# A helical minibinder against a bacterial RidA family protein

A phenylalanine on a β-strand, amid loops and the side of a helix, marked the binding site on this bacterial RidA family protein. The starting binder had 63 residues and met the site with two helices. All complexes described here were modeled, so the binding outcomes drawn from them are predictions rather than measurements.

Target sequence: MARKGRSIHVDGVQHGAPIPFGARVGNMIFSSGILGADPATGKVPEDLESQCEFAFANMKTMVENAGGDISGIGKITVYMKDRSQRDAVNKPWLEMFPDEDDRPARHAIEYDAFPPGVLVQLEMICVVE

Starting binder: QKYLSESEIALIAAISPRDMWDDYLAEAEAKAGRPLSEKEKRELWAEFQEYFADFIRELRERR

Folding the sequences together gives this model.
Amino acid sequence: MARKGRSIHVDGVQHGAPIPFGARVGNMIFSSGILGADPATGKVPEDLESQCEFAFANMKTMVENAGGDISGIGKITVYMKDRSQRDAVNKPWLEMFPDEDDRPARHAIEYDAFPPGVLVQLEMICVVE
Amino acid sequence: QKYLSESEIALIAAISPRDMWDDYLAEAEAKAGRPLSEKEKRELWAEFQEYFADFIRELRERR
């Protein structure tokens, strides 16, 4: 991704809002909303477990493209249609952050303004060394 | 630019649907002259998913 200012874009792609994919300010990366879409097709699967798996993989891709890595993620905000199902987040979370002494902060928030079929969205803040 | 990497396309897939869906829904509601019901939105979402998958496929075909 080419970056001329703080905004992280993909050149040649337009989307409806005047919002970047994320921002890098100094050694900090801030993401926009990251959905659990299958990167091969762009489709959001119906089940929460697959959405969570894709969302974490997509978050890793975002961080790496912006010049960071998952070891620098300090906070993950998890937006969920039904927060009572937040245990579904734990499988990719524990796979990505297996050391209980080396995990980001995490907060799950119930959120009802998703497109139909979207059950989970991530946002993260990452520090780059 | 001529080519997008697989990781760049994955980012578009992960982030762009939310904003593109807002426009897709707004256009459908404008054509209907009214807000859509929740049932109609779910049906439109299925249509949008095919539309967006075609958009992603076209991005890959430019490579």

Each round made changes to the current lead, initially the starting binder, and was compared with it.

## The target's loops and helical flank

The first round combined P17→F/D23→G/I56→V. Binder P17 had rested on target L35, binder D23 had grazed target G16, and binder I56 had leaned on target T41. Predicted affinity was far lower. The variant could not be placed reliably on the target, so no particular contact or change could be blamed.

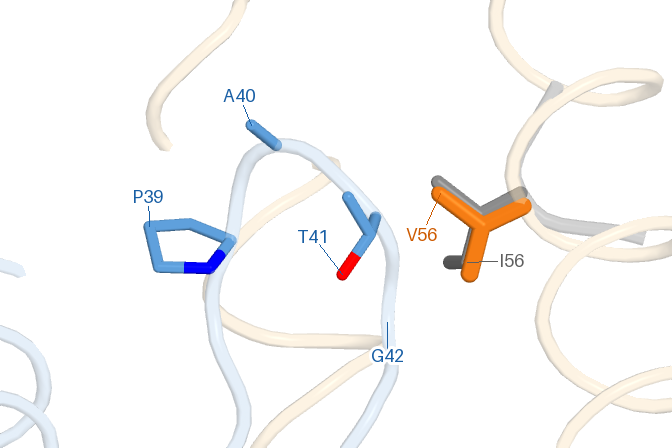
Binder I56→V beside target P39, A40, T41 and G42, with the old side chain gray, the new one orange and the target residues blue. In every panel, a dashed line is a polar contact in that particular model; the discussion ignores those that don't recur across predictions.

K41→L replaced a helix 2 lysine that only brushed target P116. Predicted affinity stayed about the same, and the change was not kept. Leucine made equally little contact, suggesting that the position was too peripheral to profit from a nonpolar side chain.

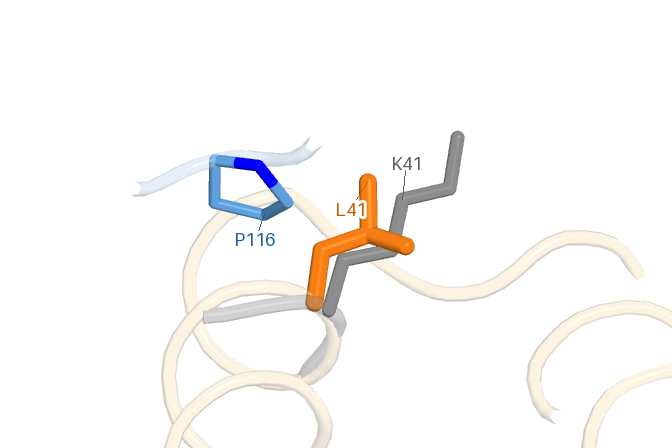
Binder K41→L near target P116.

In helix 1, L11→F altered a leucine seated against target F21, T61, M62 and N65. This was expected to reduce affinity. The ring retained target F21 and M62 and reached V10, but lost T61 and N65. Although contacts appeared elsewhere, a rigid ring probably fitted the target's helix less well than leucine.

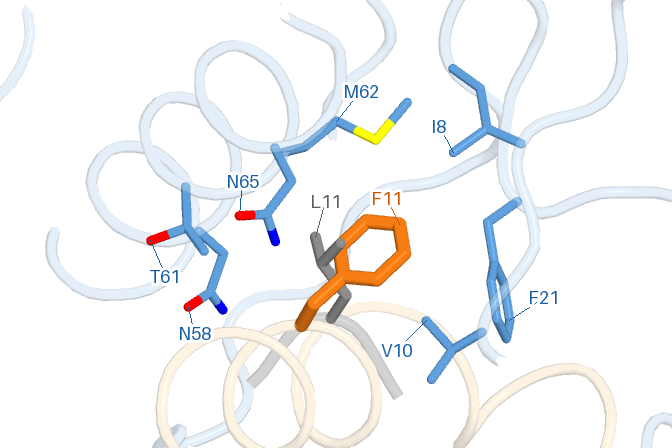
Binder L11→F among target V10, F21, T61, M62 and N65.

A14→H/I15→K/F52→Y involved both helices. Binder A14 had touched target N58 and shared a backbone hydrogen bond with target L35, while binder I15 and F52 had met target F21 and G42, respectively. The variant had much lower predicted affinity and no dependable bound arrangement. Crowding at binder position 14 or a buried charge at 15 could have been responsible, but neither was tested alone.

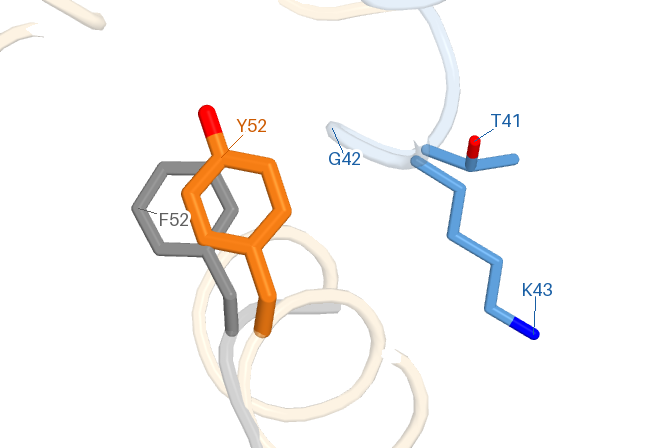
Binder F52→Y near target T41, G42 and K43, with the variant laid onto the earlier design's pose.

## Around the target's H15 loop and L35

D19→F exchanged an aspartate lying against target A17 for an aromatic residue. Predicted affinity was higher, and this variant became the current lead. The ring contacted target H15, A17 and I19, while binder S16 gained a hydrogen bond to target H15. A broad nonpolar face probably covered this loop better than a short, charged side chain that favors water.

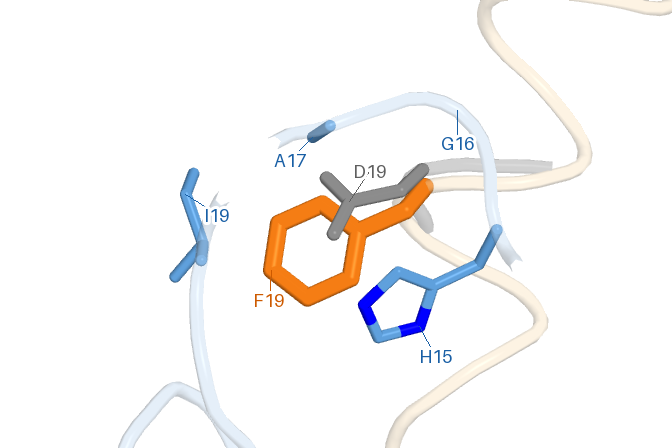
Binder D19→F beside target H15, G16, A17 and I19.

Next door, M20→F replaced a methionine that touched target H15. No appreciable difference in affinity was predicted, so the current lead stood. The ring met target V13, and binder I15 and S16 picked up target M62 and F21, respectively. Those gains may have been offset as binder L4 left target V10 and binder S16 lost its hydrogen bond.

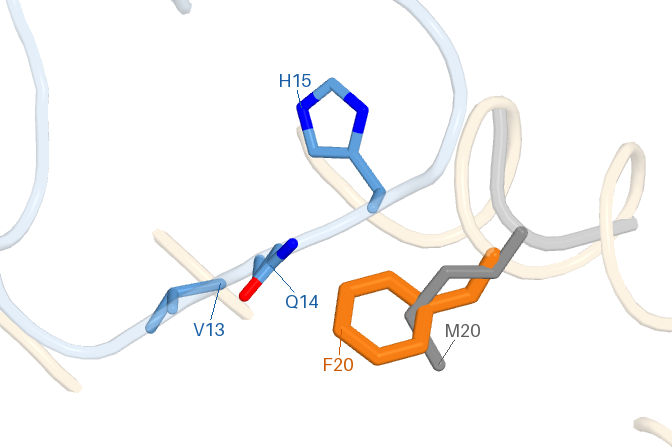
Binder M20→F near target V13, Q14 and H15.

The next round tried I12→V/S16→G/P17→I. Binder I12 had nestled against target V10, V13 and F21, binder S16 had hydrogen-bonded to target H15, and binder P17 had only skimmed target L35. Together these changes were expected to enhance affinity greatly, and all three joined F19 in the current lead.

Binder V12 kept the same partners, G16 lay lightly against target F21, and binder I17 settled onto target L35. Elsewhere, binder I15 reached target I34, binder F19 traded target A17 for F21, and binder D23 hydrogen-bonded to the backbone of target G16. Binder E8 and M20 lost contacts. Removing a helical proline and the neighboring side chain may have let helix 1 sit more snugly, though no single change could be credited.

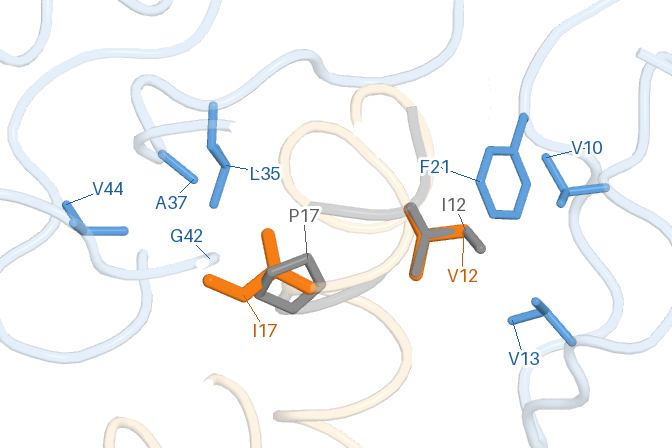
Binder I12→V and P17→I with target V10, V13, F21, L35 and A37.

R18→L/M20→F/L44→A replaced an arginine resting on target P115 and two residues without lasting target contacts. Predicted affinity hardly moved, and none of the changes was retained. Binder L18 touched target G33, L35 and P115, while binder F20 lay along target V13, Q14 and H15. The contacts did not explain why this extra packing brought no benefit.

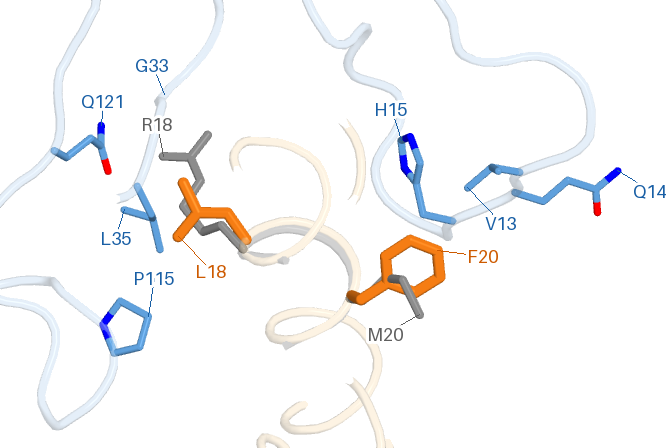
Binder R18→L and M20→F with target V13, Q14, H15, G33, L35 and P115.

## The rim and outer surface

K2→Y/L4→R/R42→N altered the edges of the interface. Binder K2 had formed a salt bridge with target D11, and binder L4 and R42 had touched target V10 and P116, respectively. Affinity was expected to remain similar, leaving the current lead in place. Binder Y2 met target D11 and G12, and binder R4 kept target V10 while hydrogen-bonding to the D11 backbone. These additions perhaps balanced the lost salt bridge and the faint contact of binder N42 with target P116.

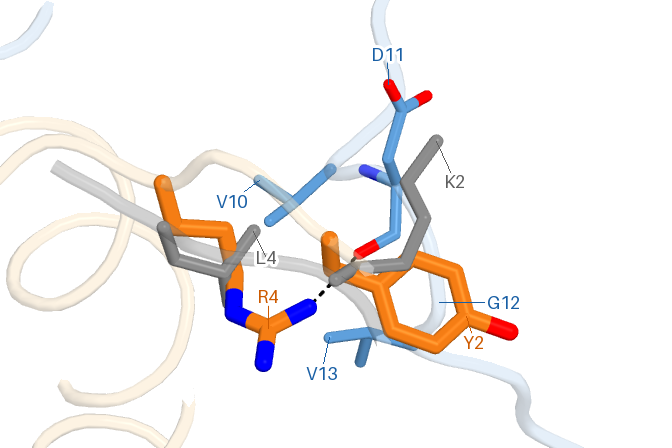
Binder K2→Y and L4→R beside target V10, D11, G12 and V13.

K31→E reversed the charge of a helix 1 residue with no persistent target partner. The change left predicted affinity essentially level and was dropped. Glutamate also stayed clear of the target, probably too far away for its charge to matter.

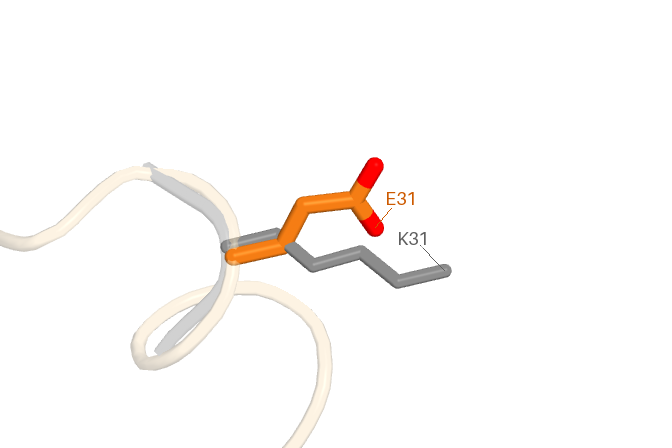
Binder K31→E, with no target residue close enough to draw.

M20→F was then tried alone on the current lead, where the methionine no longer held a stable target contact. Predicted affinity was again about the same, and methionine stayed. The ring reached target V13 and Q14, but packing along this edge apparently added little.

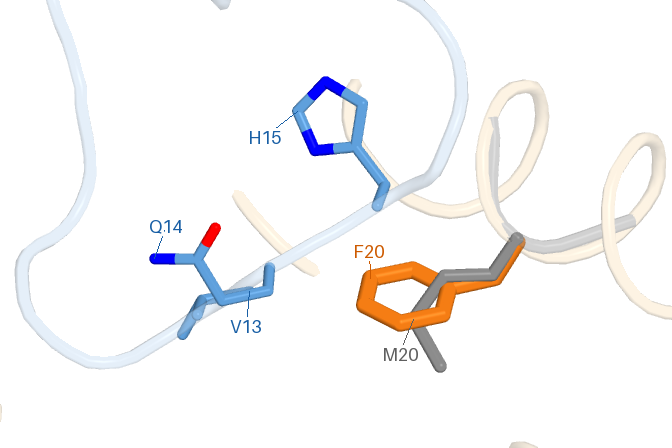
Binder M20→F alongside target V13, Q14 and H15.

## The target's F21 patch and surrounding loops

In L11→Y/R18→K/F52→I, the outgoing leucine had contacted target F21, M62 and N65, the arginine target P115, and the phenylalanine target G42. The combination was expected to reduce affinity sharply. Binder Y11 reached target M1, I8 and V10 but left N65, and binder V12 lost target V10 and F21. Binder K18 hydrogen-bonded to target Q121, while binder I52 kept target G42. Crowding by tyrosine would fit the earlier phenylalanine result, although the other changes may have contributed.

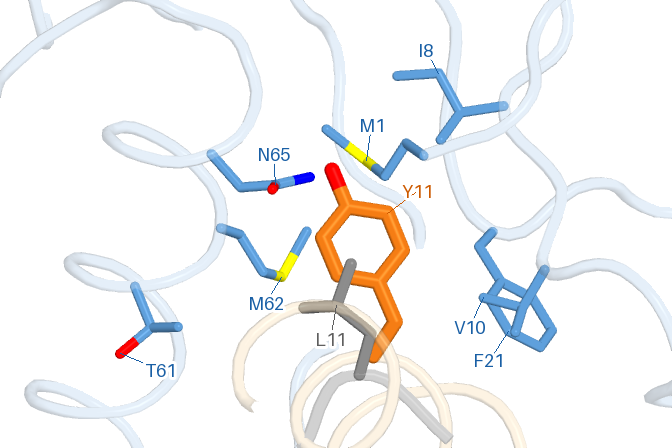
Binder L11→Y among target M1, I8, V10, F21, M62 and N65.

L11→M put methionine where leucine met target F21, M62 and N65. With predicted affinity roughly unchanged, the current lead kept leucine. Methionine preserved those partners and added target V10. Its flexible chain seemed able to follow the surface and stay against target N65, which neither aromatic replacement had done.

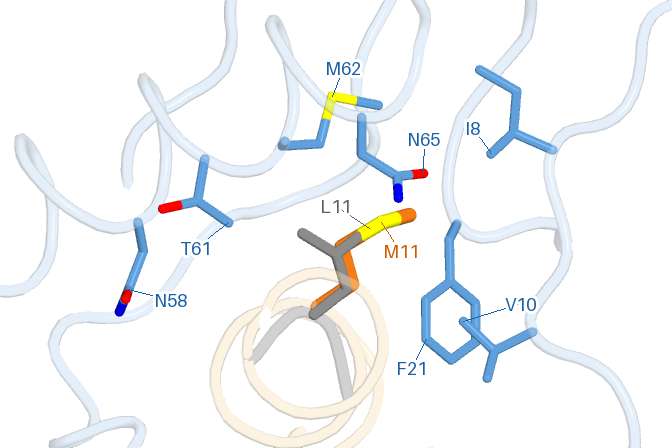
Binder L11→M among target V10, F21, M62 and N65.

L11→G/I15→V/F19→V shortened three side chains that shared target F21. The leucine had also touched target M62 and N65, the isoleucine target I34 and M62, and the phenylalanine target H15, I19 and P20. Far lower affinity was predicted. Binder G11 scarcely reached target F21, binder V15 kept its partners, and binder V19 held only target H15 and I19. Loss of nonpolar packing was the likely cause, though it could not be divided among the changes.

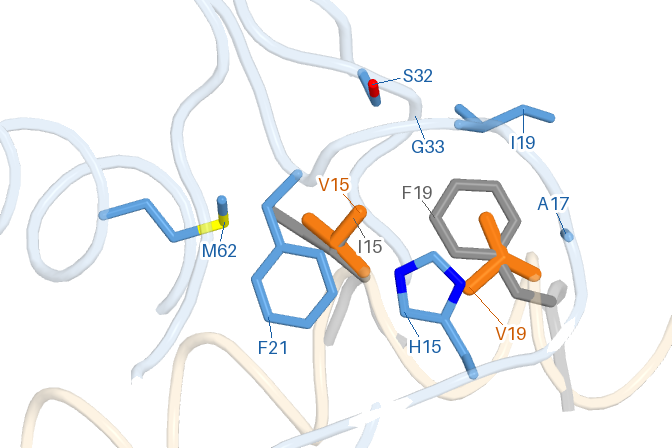
Binder I15→V and F19→V with target H15, I19, F21 and M62.

R18→L, now on its own, replaced the arginine lying on target P115. It was expected to have little effect on affinity and was not carried forward. Leucine again contacted target G33, L35 and P115, suggesting that this spot accepted a nonpolar side chain without requiring one.

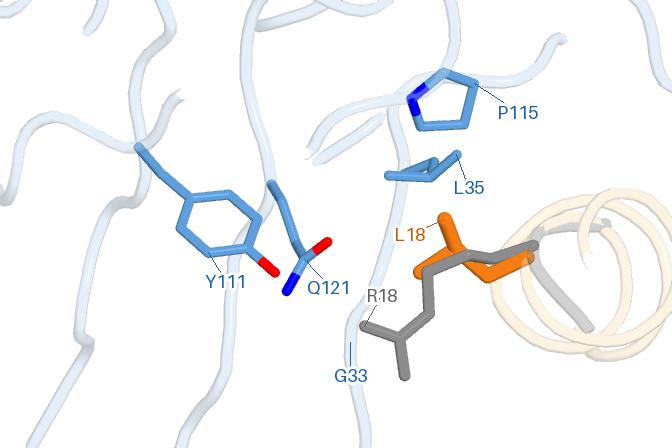
Binder R18→L near target G33, L35, Y111, P115 and Q121.

On helix 2, A53→S added a hydroxyl to a residue abutting target K43. Predicted affinity held steady, and alanine remained. Serine kept that contact and hydrogen-bonded to the backbone of target T41, a gain that may only have repaid the cost of displacing water.

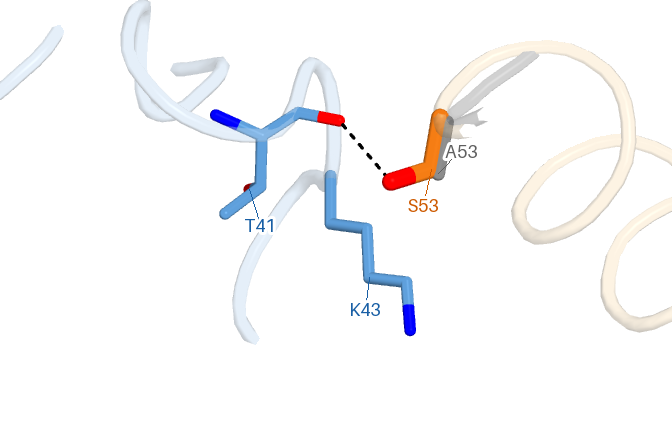
Binder A53→S beside target T41 and K43.

K2→R/I15→V/F19→D changed the lysine paired with target D11, the isoleucine against target F21, I34 and M62, and the ring spanning target H15, I19, P20 and F21. Predicted affinity came out lower. Binder R2 lost the salt bridge, binder V15 lost target M62, and binder D19 touched only target H15 and A17. Removing the ring plausibly contributed, since the reverse change alone had raised predicted affinity.

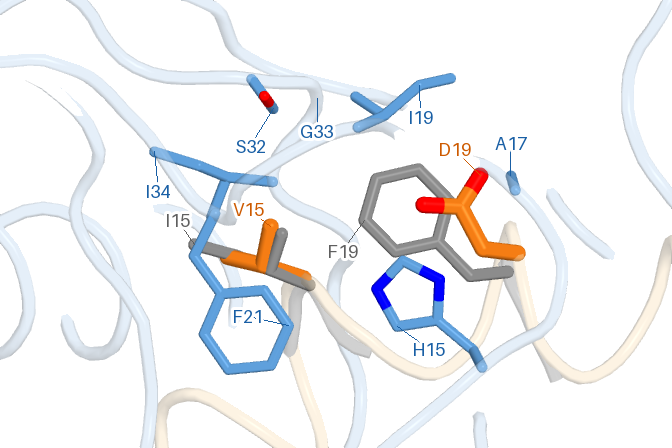
Binder I15→V and F19→D with target H15, A17, I19, F21 and I34.

## The complete interface

The best design carried I12→V/S16→G/P17→I/D19→F. Its predicted affinity was far higher than that of the starting binder, and its interface was modeled with confidence.

Final binder: QKYLSESEIALVAAIGIRFMWDDYLAEAEAKAGRPLSEKEKRELWAEFQEYFADFIRELRERR

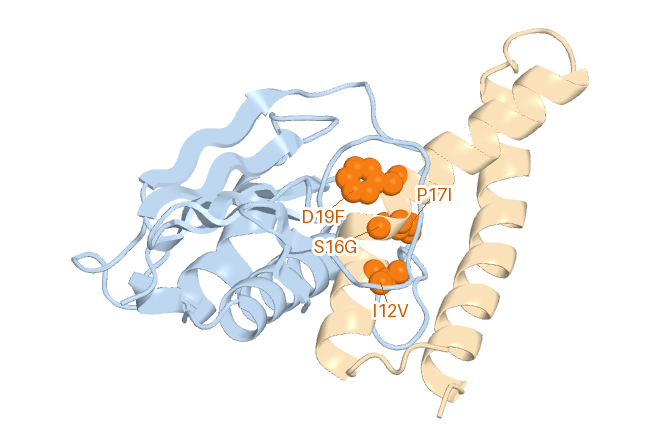
The whole final complex, with the target pale blue, the binder pale orange and side chains that differ from the start as orange spheres.

The predictions favored nonpolar coverage of target F21 and its surroundings: leucine or methionine at binder position 11, branched aliphatic residues at 12 and 15, and phenylalanine at 19 against the target's H15 loop. Binder V12, G16 and I17 were favored as a set, with the isoleucine on target L35. Binder A14 supplied a backbone hydrogen bond to that same residue.

In the favored model, binder W21 and W45 covered target P115 and P116, binder E50 paired with target K43, and binder Q49 and R60 hydrogen-bonded to target loop backbone. These positions were never varied, so their preferences remained untested.

The predictions argued against an aromatic ring at binder position 11 and aspartate at 19. With less certainty, because the changes came in groups, they also disfavored shrinking positions 11, 15 and 19 together, or placing bulk at 14 and charge at 15. Extra contacts from binder positions 18, 20 and 53 brought no clear gain in predicted affinity.